The binder covers an exposed strand near the C-terminus of UPF0102 protein C4562_06755, from an Actinomycetota bacterium, along with the adjoining sheet face, nearby loops and part of a helix. It is a 93-residue minibinder that pairs its second strand with that target strand and lays its third helix across the sheet. All structures and all shifts in binding described here come from computation, not from measurement.

Target sequence (possibly one domain of the protein): MINKELGKQGEAMACLLLKRQGFSILCRNYANRIGEIDVIAKKGNTLVFCEVKTRNNTNYGQPFEAVSSHKQKTINRLALMFLQRHPELLDYEIRFDVVSILFNGKKHNIFHIENAF

Starting binder: QREVTFRAELPGGRTLYFEANVDDSDDAFVRLLRRLLQLLARAADDPKRSRRVLDDFMEAVESEVTDEQREEMRDVAEDFIDALEAFVEQRRR

Predicted complex (target, then binder):
Amino acid sequence: MINKELGKQGEAMACLLLKRQGFSILCRNYANRIGEIDVIAKKGNTLVFCEVKTRNNTNYGQPFEAVSSHKQKTINRLALMFLQRHPELLDYEIRFDVVSILFNGKKHNIFHIENAF
Amino acid sequence: QREVTFRAELPGGRTLYFEANVDDSDDAFVRLLRRLLQLLARAADDPKRSRRVLDDFMEAVESEVTDEQREEMRDVAEDFIDALEAFVEQRRR
């Protein structure tokens, strides 16, 4: 599986996870020249901006990377831009989540931290 | 394959959800794995303690699991610890 397809599969799995938790997916790959938010979802009065991290096979020895302070600030800026275009969502409680997915052949592990930053 | 799910609060009050597929394992193996993950989640703020917890647990259960079960338990736990370390790293900034 090439890395681009792995990322798309991971994003789809994150969306399925969020849907199982009762979220509706509002947007995938919200992007501009500043950067990208992988998934935007809502449930009740909660609006989630979700970073999805994927990796293939722990035998290559690479841990998941932390979401850097710079990336966190970029995601916050993008979230504000999204809200400017969606004033009906301004009263929602904002949450920034991380979903990390490790693929290992036919198996996968999903790690989801709510309010990660 | 069997899906194992796990939910806990981490130190600092964040909610964690974890999901892993394991090979066909009996209920005793799944209970041991869940116990290990709970211990690791409680140690999440200290990677050195997390590694010690893993090593101690694996020694304690050596006679209760097969070699294949032990290897799978360690693999899942190490993935869990690696993900927690990334989360702890981002909080230190």

Each mutant is built on the best design so far, the incumbent, and compared with it. Changes always refer to the binder.

The first mutant is A20G, in the pairing strand, where the alanine only grazes the target's H108 and N109. It ranks better and becomes the incumbent. Glycine grazes the same residues, and the binder's D79 loses a hydrogen bond to the target's N109, so the contacts don't explain the gain. One possibility is that space is tight here and the strands settle together more easily without the methyl group.

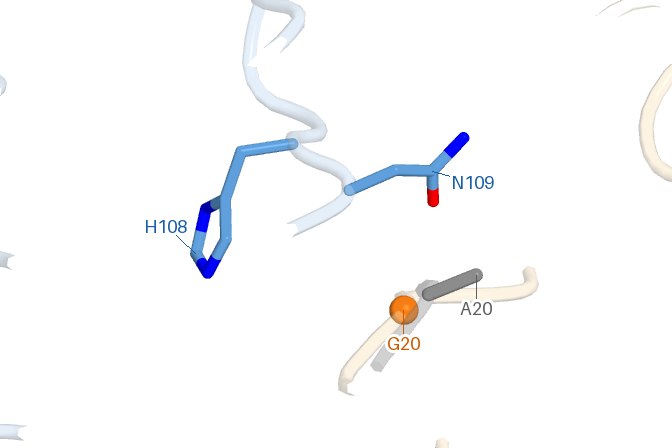
A20G beside the target's H108 and N109, with the old side chain in gray, the new one in orange and target residues in blue. Only one of the repeated predictions is pictured each time, with dashes for its possible hydrogen bonds; a bond that most other predictions lack is treated as absent in the text.

T15K alters a residue in the same strand that lies against the target's E114 and shares a backbone hydrogen bond with it. Predicted binding is about the same, and threonine stays. Lysine keeps both interactions but forms no salt bridge with the glutamate. The useful part of this position is probably its backbone, which either residue supplies.

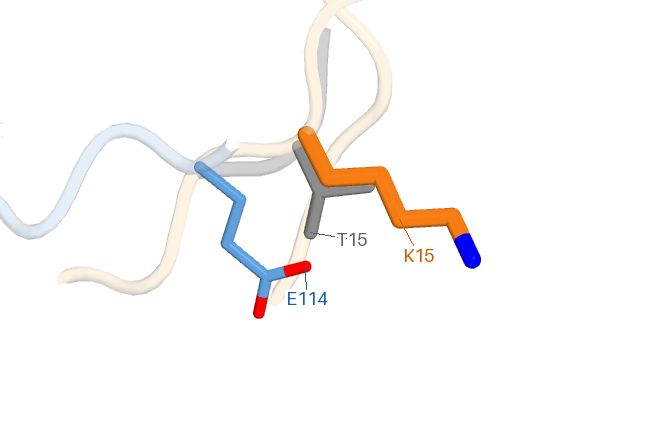
T15K next to the target's E114.

In the third helix, F80A replaces a phenylalanine that rests on the target's F111. This mutant ranks worse and is dropped. Alanine still reaches F111, but a methyl group offers far less nonpolar surface than a ring. The binder's L16, E19 and N21 also lose contacts along the pairing strand, despite some gains elsewhere, which suggests that the ring helps support the strand as well.

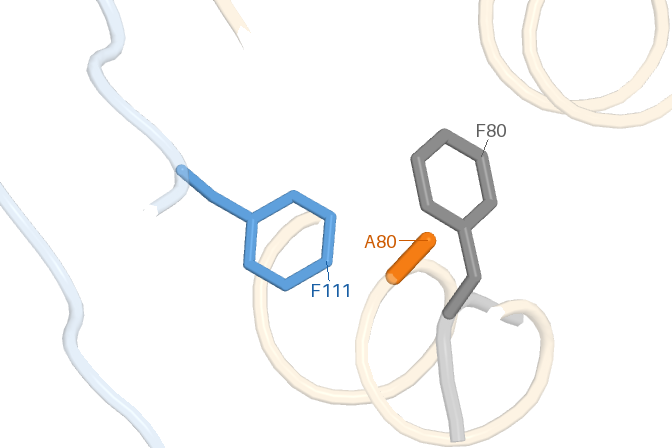
F80A with the target's F111.

F87H+R93Q combines a change in the third helix, where F87 touches the target's I113, with one at the binder's C-terminus, where R93 has no lasting contact with the target. The pair is predicted to improve binding, and both changes are carried forward. Histidine keeps I113, adds the target's V98 and hydrogen-bonds to its S100, while Q93 stays out of contact. A ring with polar nitrogens plausibly suits a patch where a hydroxyl sits among aliphatic side chains, though neither change is tested alone and the credit belongs to the pair.

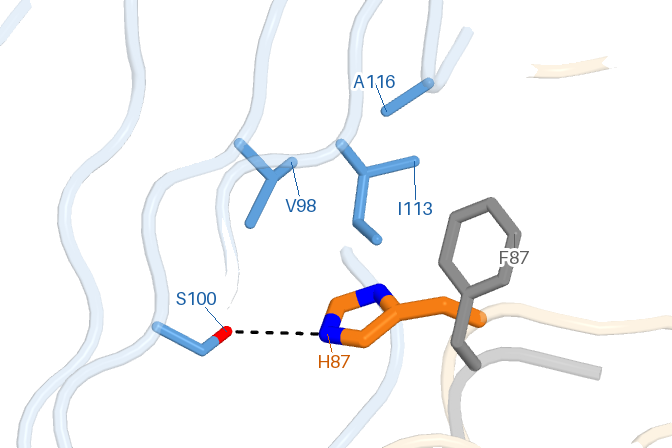
F87H among the target's V98, S100, I113 and A116.

Q90S shortens a residue just past the third helix that makes no consistent target contact in the incumbent. The ranking hardly moves, so glutamine remains. Serine touches the target's A66, but a small contact from a probably mobile tail seems to be worth little.

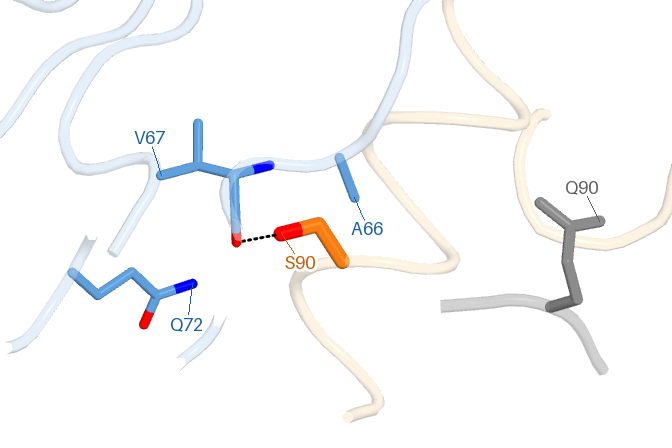
Q90S near the target's A66, V67 and Q72, with the old binder superimposed on the new pose.

Back on the pairing strand, Y17H swaps a tyrosine that leans on the target's L17 and makes a backbone hydrogen bond with its H112. Predicted binding is essentially unchanged, and the incumbent stands. Histidine keeps the backbone bond, trades the leucine contact for the target's Q21, H112 and E114, and hydrogen-bonds to E114. Meanwhile the binder's R7 loses its salt bridge to that glutamate and other strand contacts slip, so gains and losses may cancel.

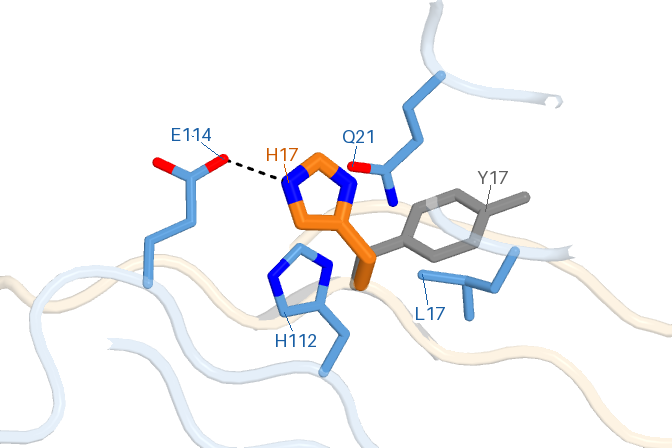
Y17H with the target's L17, Q21, H112 and E114.

R14F+G20E changes two sites on the pairing strand. R14 lies against the target's A116 and hydrogen-bonds to its backbone, while G20 just brushes the target's H108 and N109. This mutant ranks far worse and is discarded. Phenylalanine touches the target's N115 but cannot make arginine's hydrogen bond. Glutamate contacts and hydrogen-bonds to the target's N109, yet the binder's H87 loses its bond to the target's S100. A lost anchor at 14, crowding at 20 or both could be responsible, and this mutant cannot separate them.

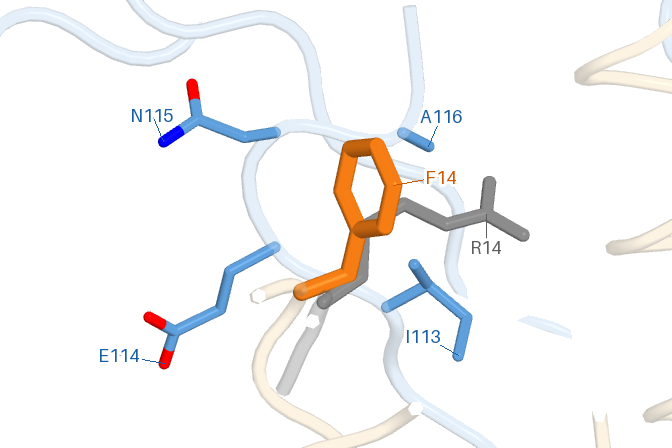
R14F beside the target's I113, E114, N115 and A116.

L54F+D82Q pairs a second-helix leucine that has no persistent target contact with a third-helix aspartate that skims the target's P63. The result ranks level with the incumbent, and neither change is kept. F54 stays off the interface, while Q82 makes fuller contact with P63. That contact is at the rim, where a little extra burial probably matters less.

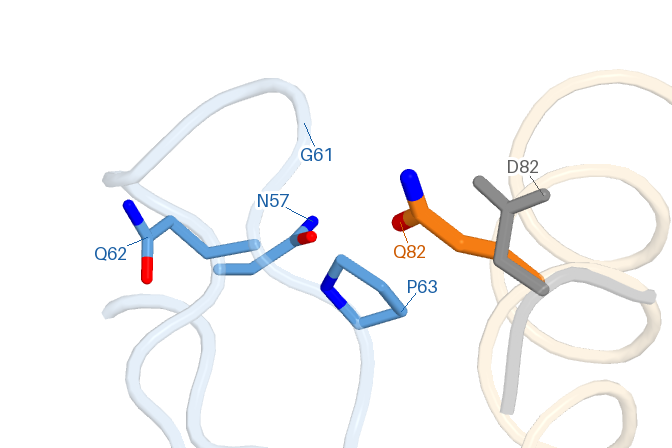
D82Q near the target's N57, G61, Q62 and P63.

N21L replaces an asparagine that touches the target's K107 and hydrogen-bonds to its H108 through both backbone and side chain. It is predicted to leave binding much as it was, and is not adopted. Leucine keeps the backbone bond and lies against both residues. Nonpolar contact apparently makes up for the side-chain hydrogen bond, or that bond is worth little to begin with.

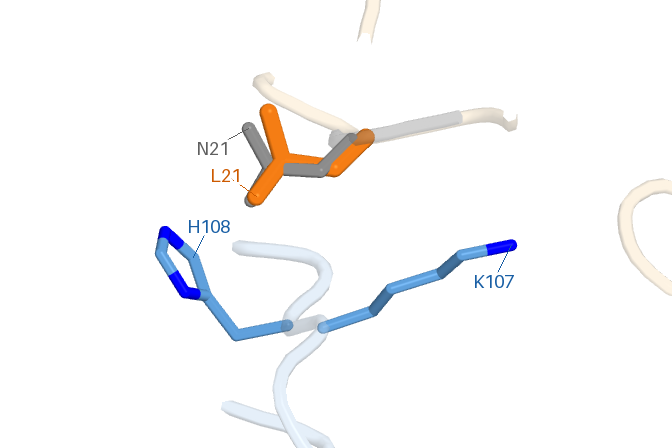
N21L against the target's K107 and H108.

R14L changes only the arginine that contacts the target's A116 and bonds to its backbone. Predicted binding is weaker, so arginine stays. Leucine touches the target's I113 instead and has no side-chain donor to offer. The likely lesson is that a hydrophobic contact cannot replace a long polar side chain tying down the target's terminal loop.

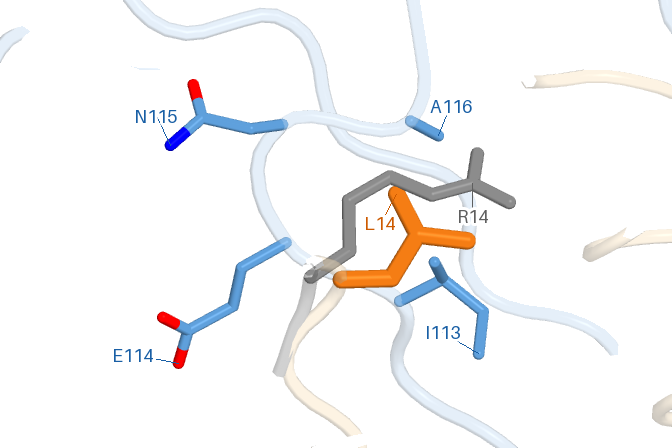
R14L with the target's I113, E114, N115 and A116.

E19L removes a glutamate that forms a salt bridge with the target's R20, rests on its I110 and pairs with the I110 backbone. The mutant ranks neither better nor worse and is set aside. Leucine preserves both I110 interactions and adds the target's L17, while the binder's E3 takes up a salt bridge with R20. This site borders both charged and nonpolar groups, which may be why either chemistry fits.

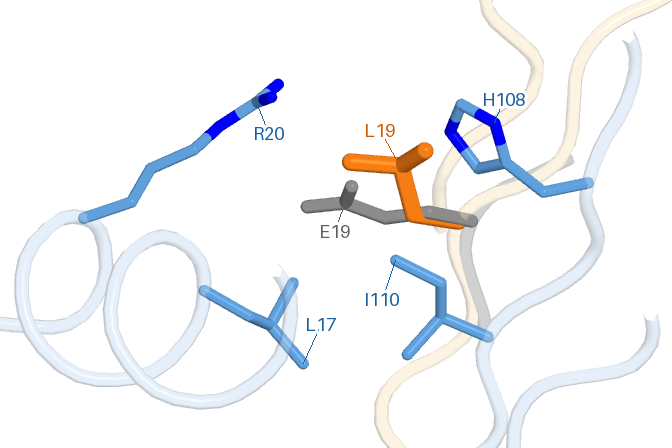
E19L among the target's L17, R20, H108 and I110.

E19D+N21D alters that same glutamate, with its links to the target's R20 and I110, together with the asparagine that meets the target's K107 and H108. Predicted binding holds steady, and the incumbent is retained. D19 keeps the salt bridge and backbone pairing but loses side-chain contact with I110. D21 keeps the asparagine's interactions and adds a hydrogen bond to the H108 backbone. Such exposed polar bonds compete with water, which could explain the lack of benefit.

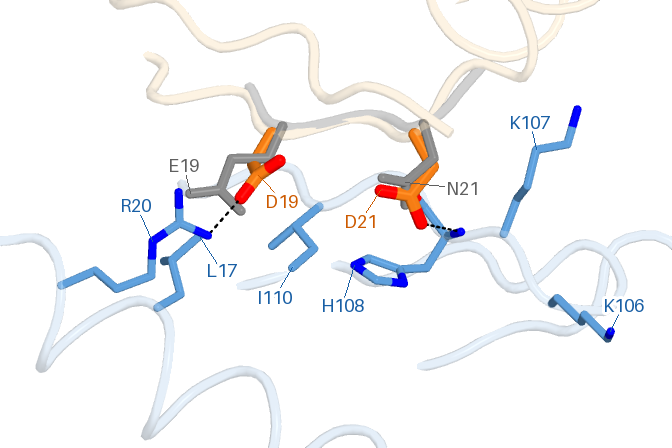
E19D+N21D with the target's L17, R20, K107, H108 and I110.

G20L puts leucine in place of the glycine that lightly touches the target's H108 and N109. It is predicted to impair binding severely and is rejected. Leucine presses against N109, while the binder's E72 loses its salt bridge to the target's K107 and the binder's L16 and D23 also give up contacts. With glycine ahead of alanine, and leucine far behind, the simplest reading is lack of room. That also fits the earlier mutant containing G20E.

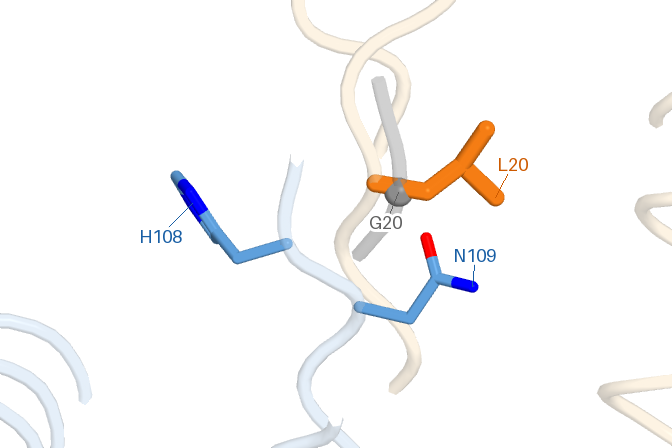
G20L beside the target's H108 and N109.

E19D on its own shortens the acidic side chain that meets the target's R20 and I110. The ranking shows no real difference, so glutamate remains. Aspartate keeps the salt bridge, the backbone bond and, this time, the side-chain contact with I110. Every residue tried here preserves strand pairing, which seems to matter more than length or charge.

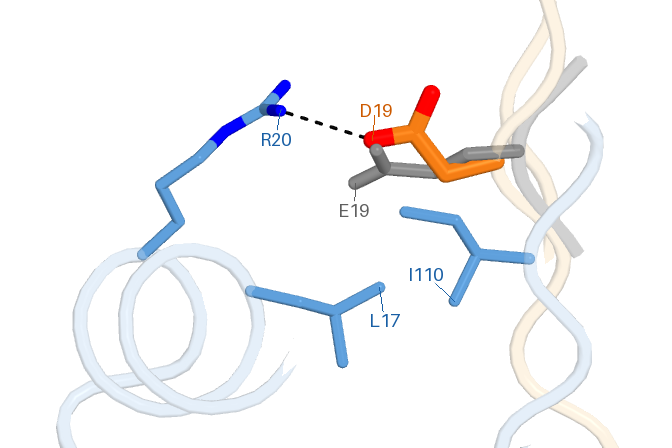
E19D with the target's L17, R20 and I110.

R14W sets a tryptophan where arginine touches the target's A116 and bonds to its backbone. Predicted binding is much weaker, and the change is dropped. The indole lies against the target's N115 without replacing that bond. Farther off, the binder's H87 loses its bond to the target's S100 and its L84 leaves the target's F111. Every replacement at 14 forfeits the A116 bond, and a bulky ring may additionally shift the third helix.

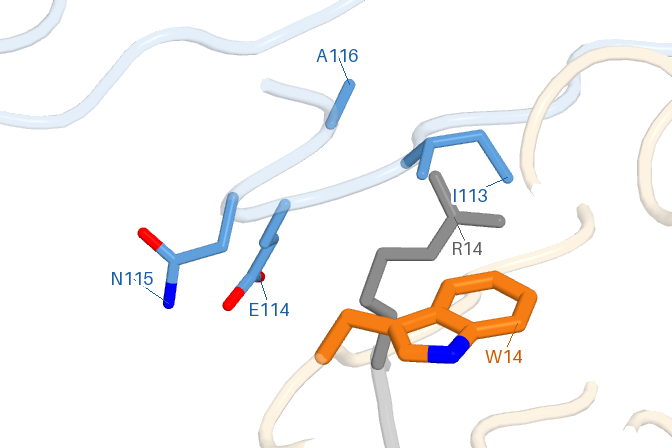
R14W next to the target's I113, E114, N115 and A116.

A83V enlarges a third-helix alanine that touches the target's F64 and F111. The mutant ranks better and takes over as the incumbent. Valine keeps both phenylalanines and also reaches the target's L102. Its extra methyl groups probably fill spare room in this hydrophobic cluster.

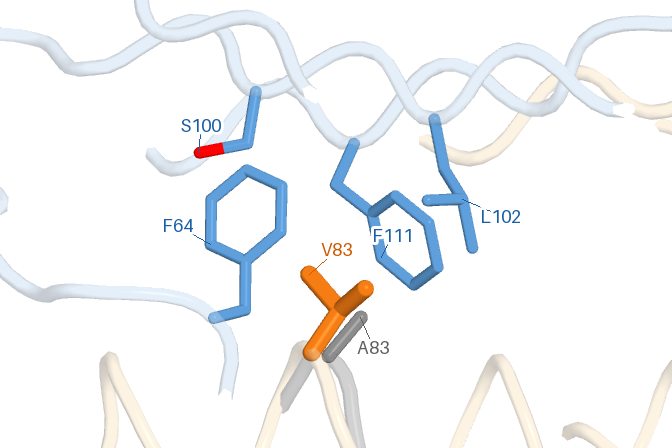
A83V among the target's F64, S100, L102 and F111.

The best design overall is therefore A20G+A83V+F87H+R93Q, which ranks far better than the start and has a confidently predicted interface.

Final binder: QREVTFRAELPGGRTLYFEGNVDDSDDAFVRLLRRLLQLLARAADDPKRSRRVLDDFMEAVESEVTDEQREEMRDVAEDFIDVLEAHVEQRRQ

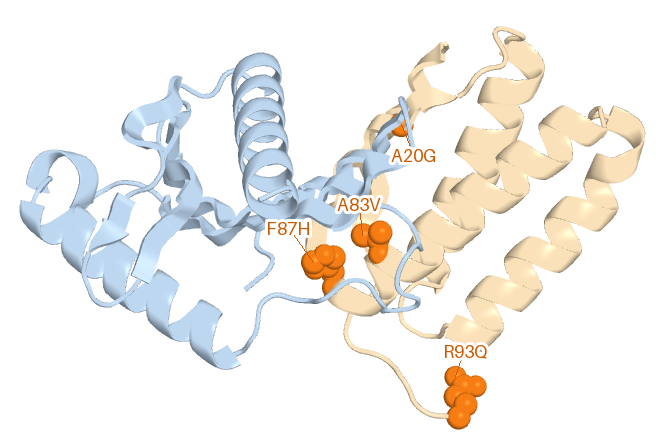
The whole final complex, with the target in pale blue, the binder in pale orange and side chains that differ from the start as orange spheres.

For this target, the predictions favor a binder strand paired with the target's H108 to E114 stretch and a helix covering the hydrophobic patch around its F111. The binder's L16, F18, F80, V83 and L84 carry that patch, with a large aromatic preferred over alanine at 80 and valine over alanine at 83. Histidine at 87, tested only alongside R93Q, fits the polar edge by the target's S100. Along the strand, the predictions favor glycine at 20 and an arginine at 14 that can reach the target's terminal backbone. Salt bridges from the binder's R7 to the target's E114, and from its D23 and E72 to the target's K107, flank the interface, though those positions are not varied.

Binder positions 15, 17, 19 and 21 accept the substitutions tried without predicted gain, as do 82 and 90 at the rim. The things to avoid are bulk at 20, hydrophobic or aromatic replacements at 14, and stripping the ring from 80.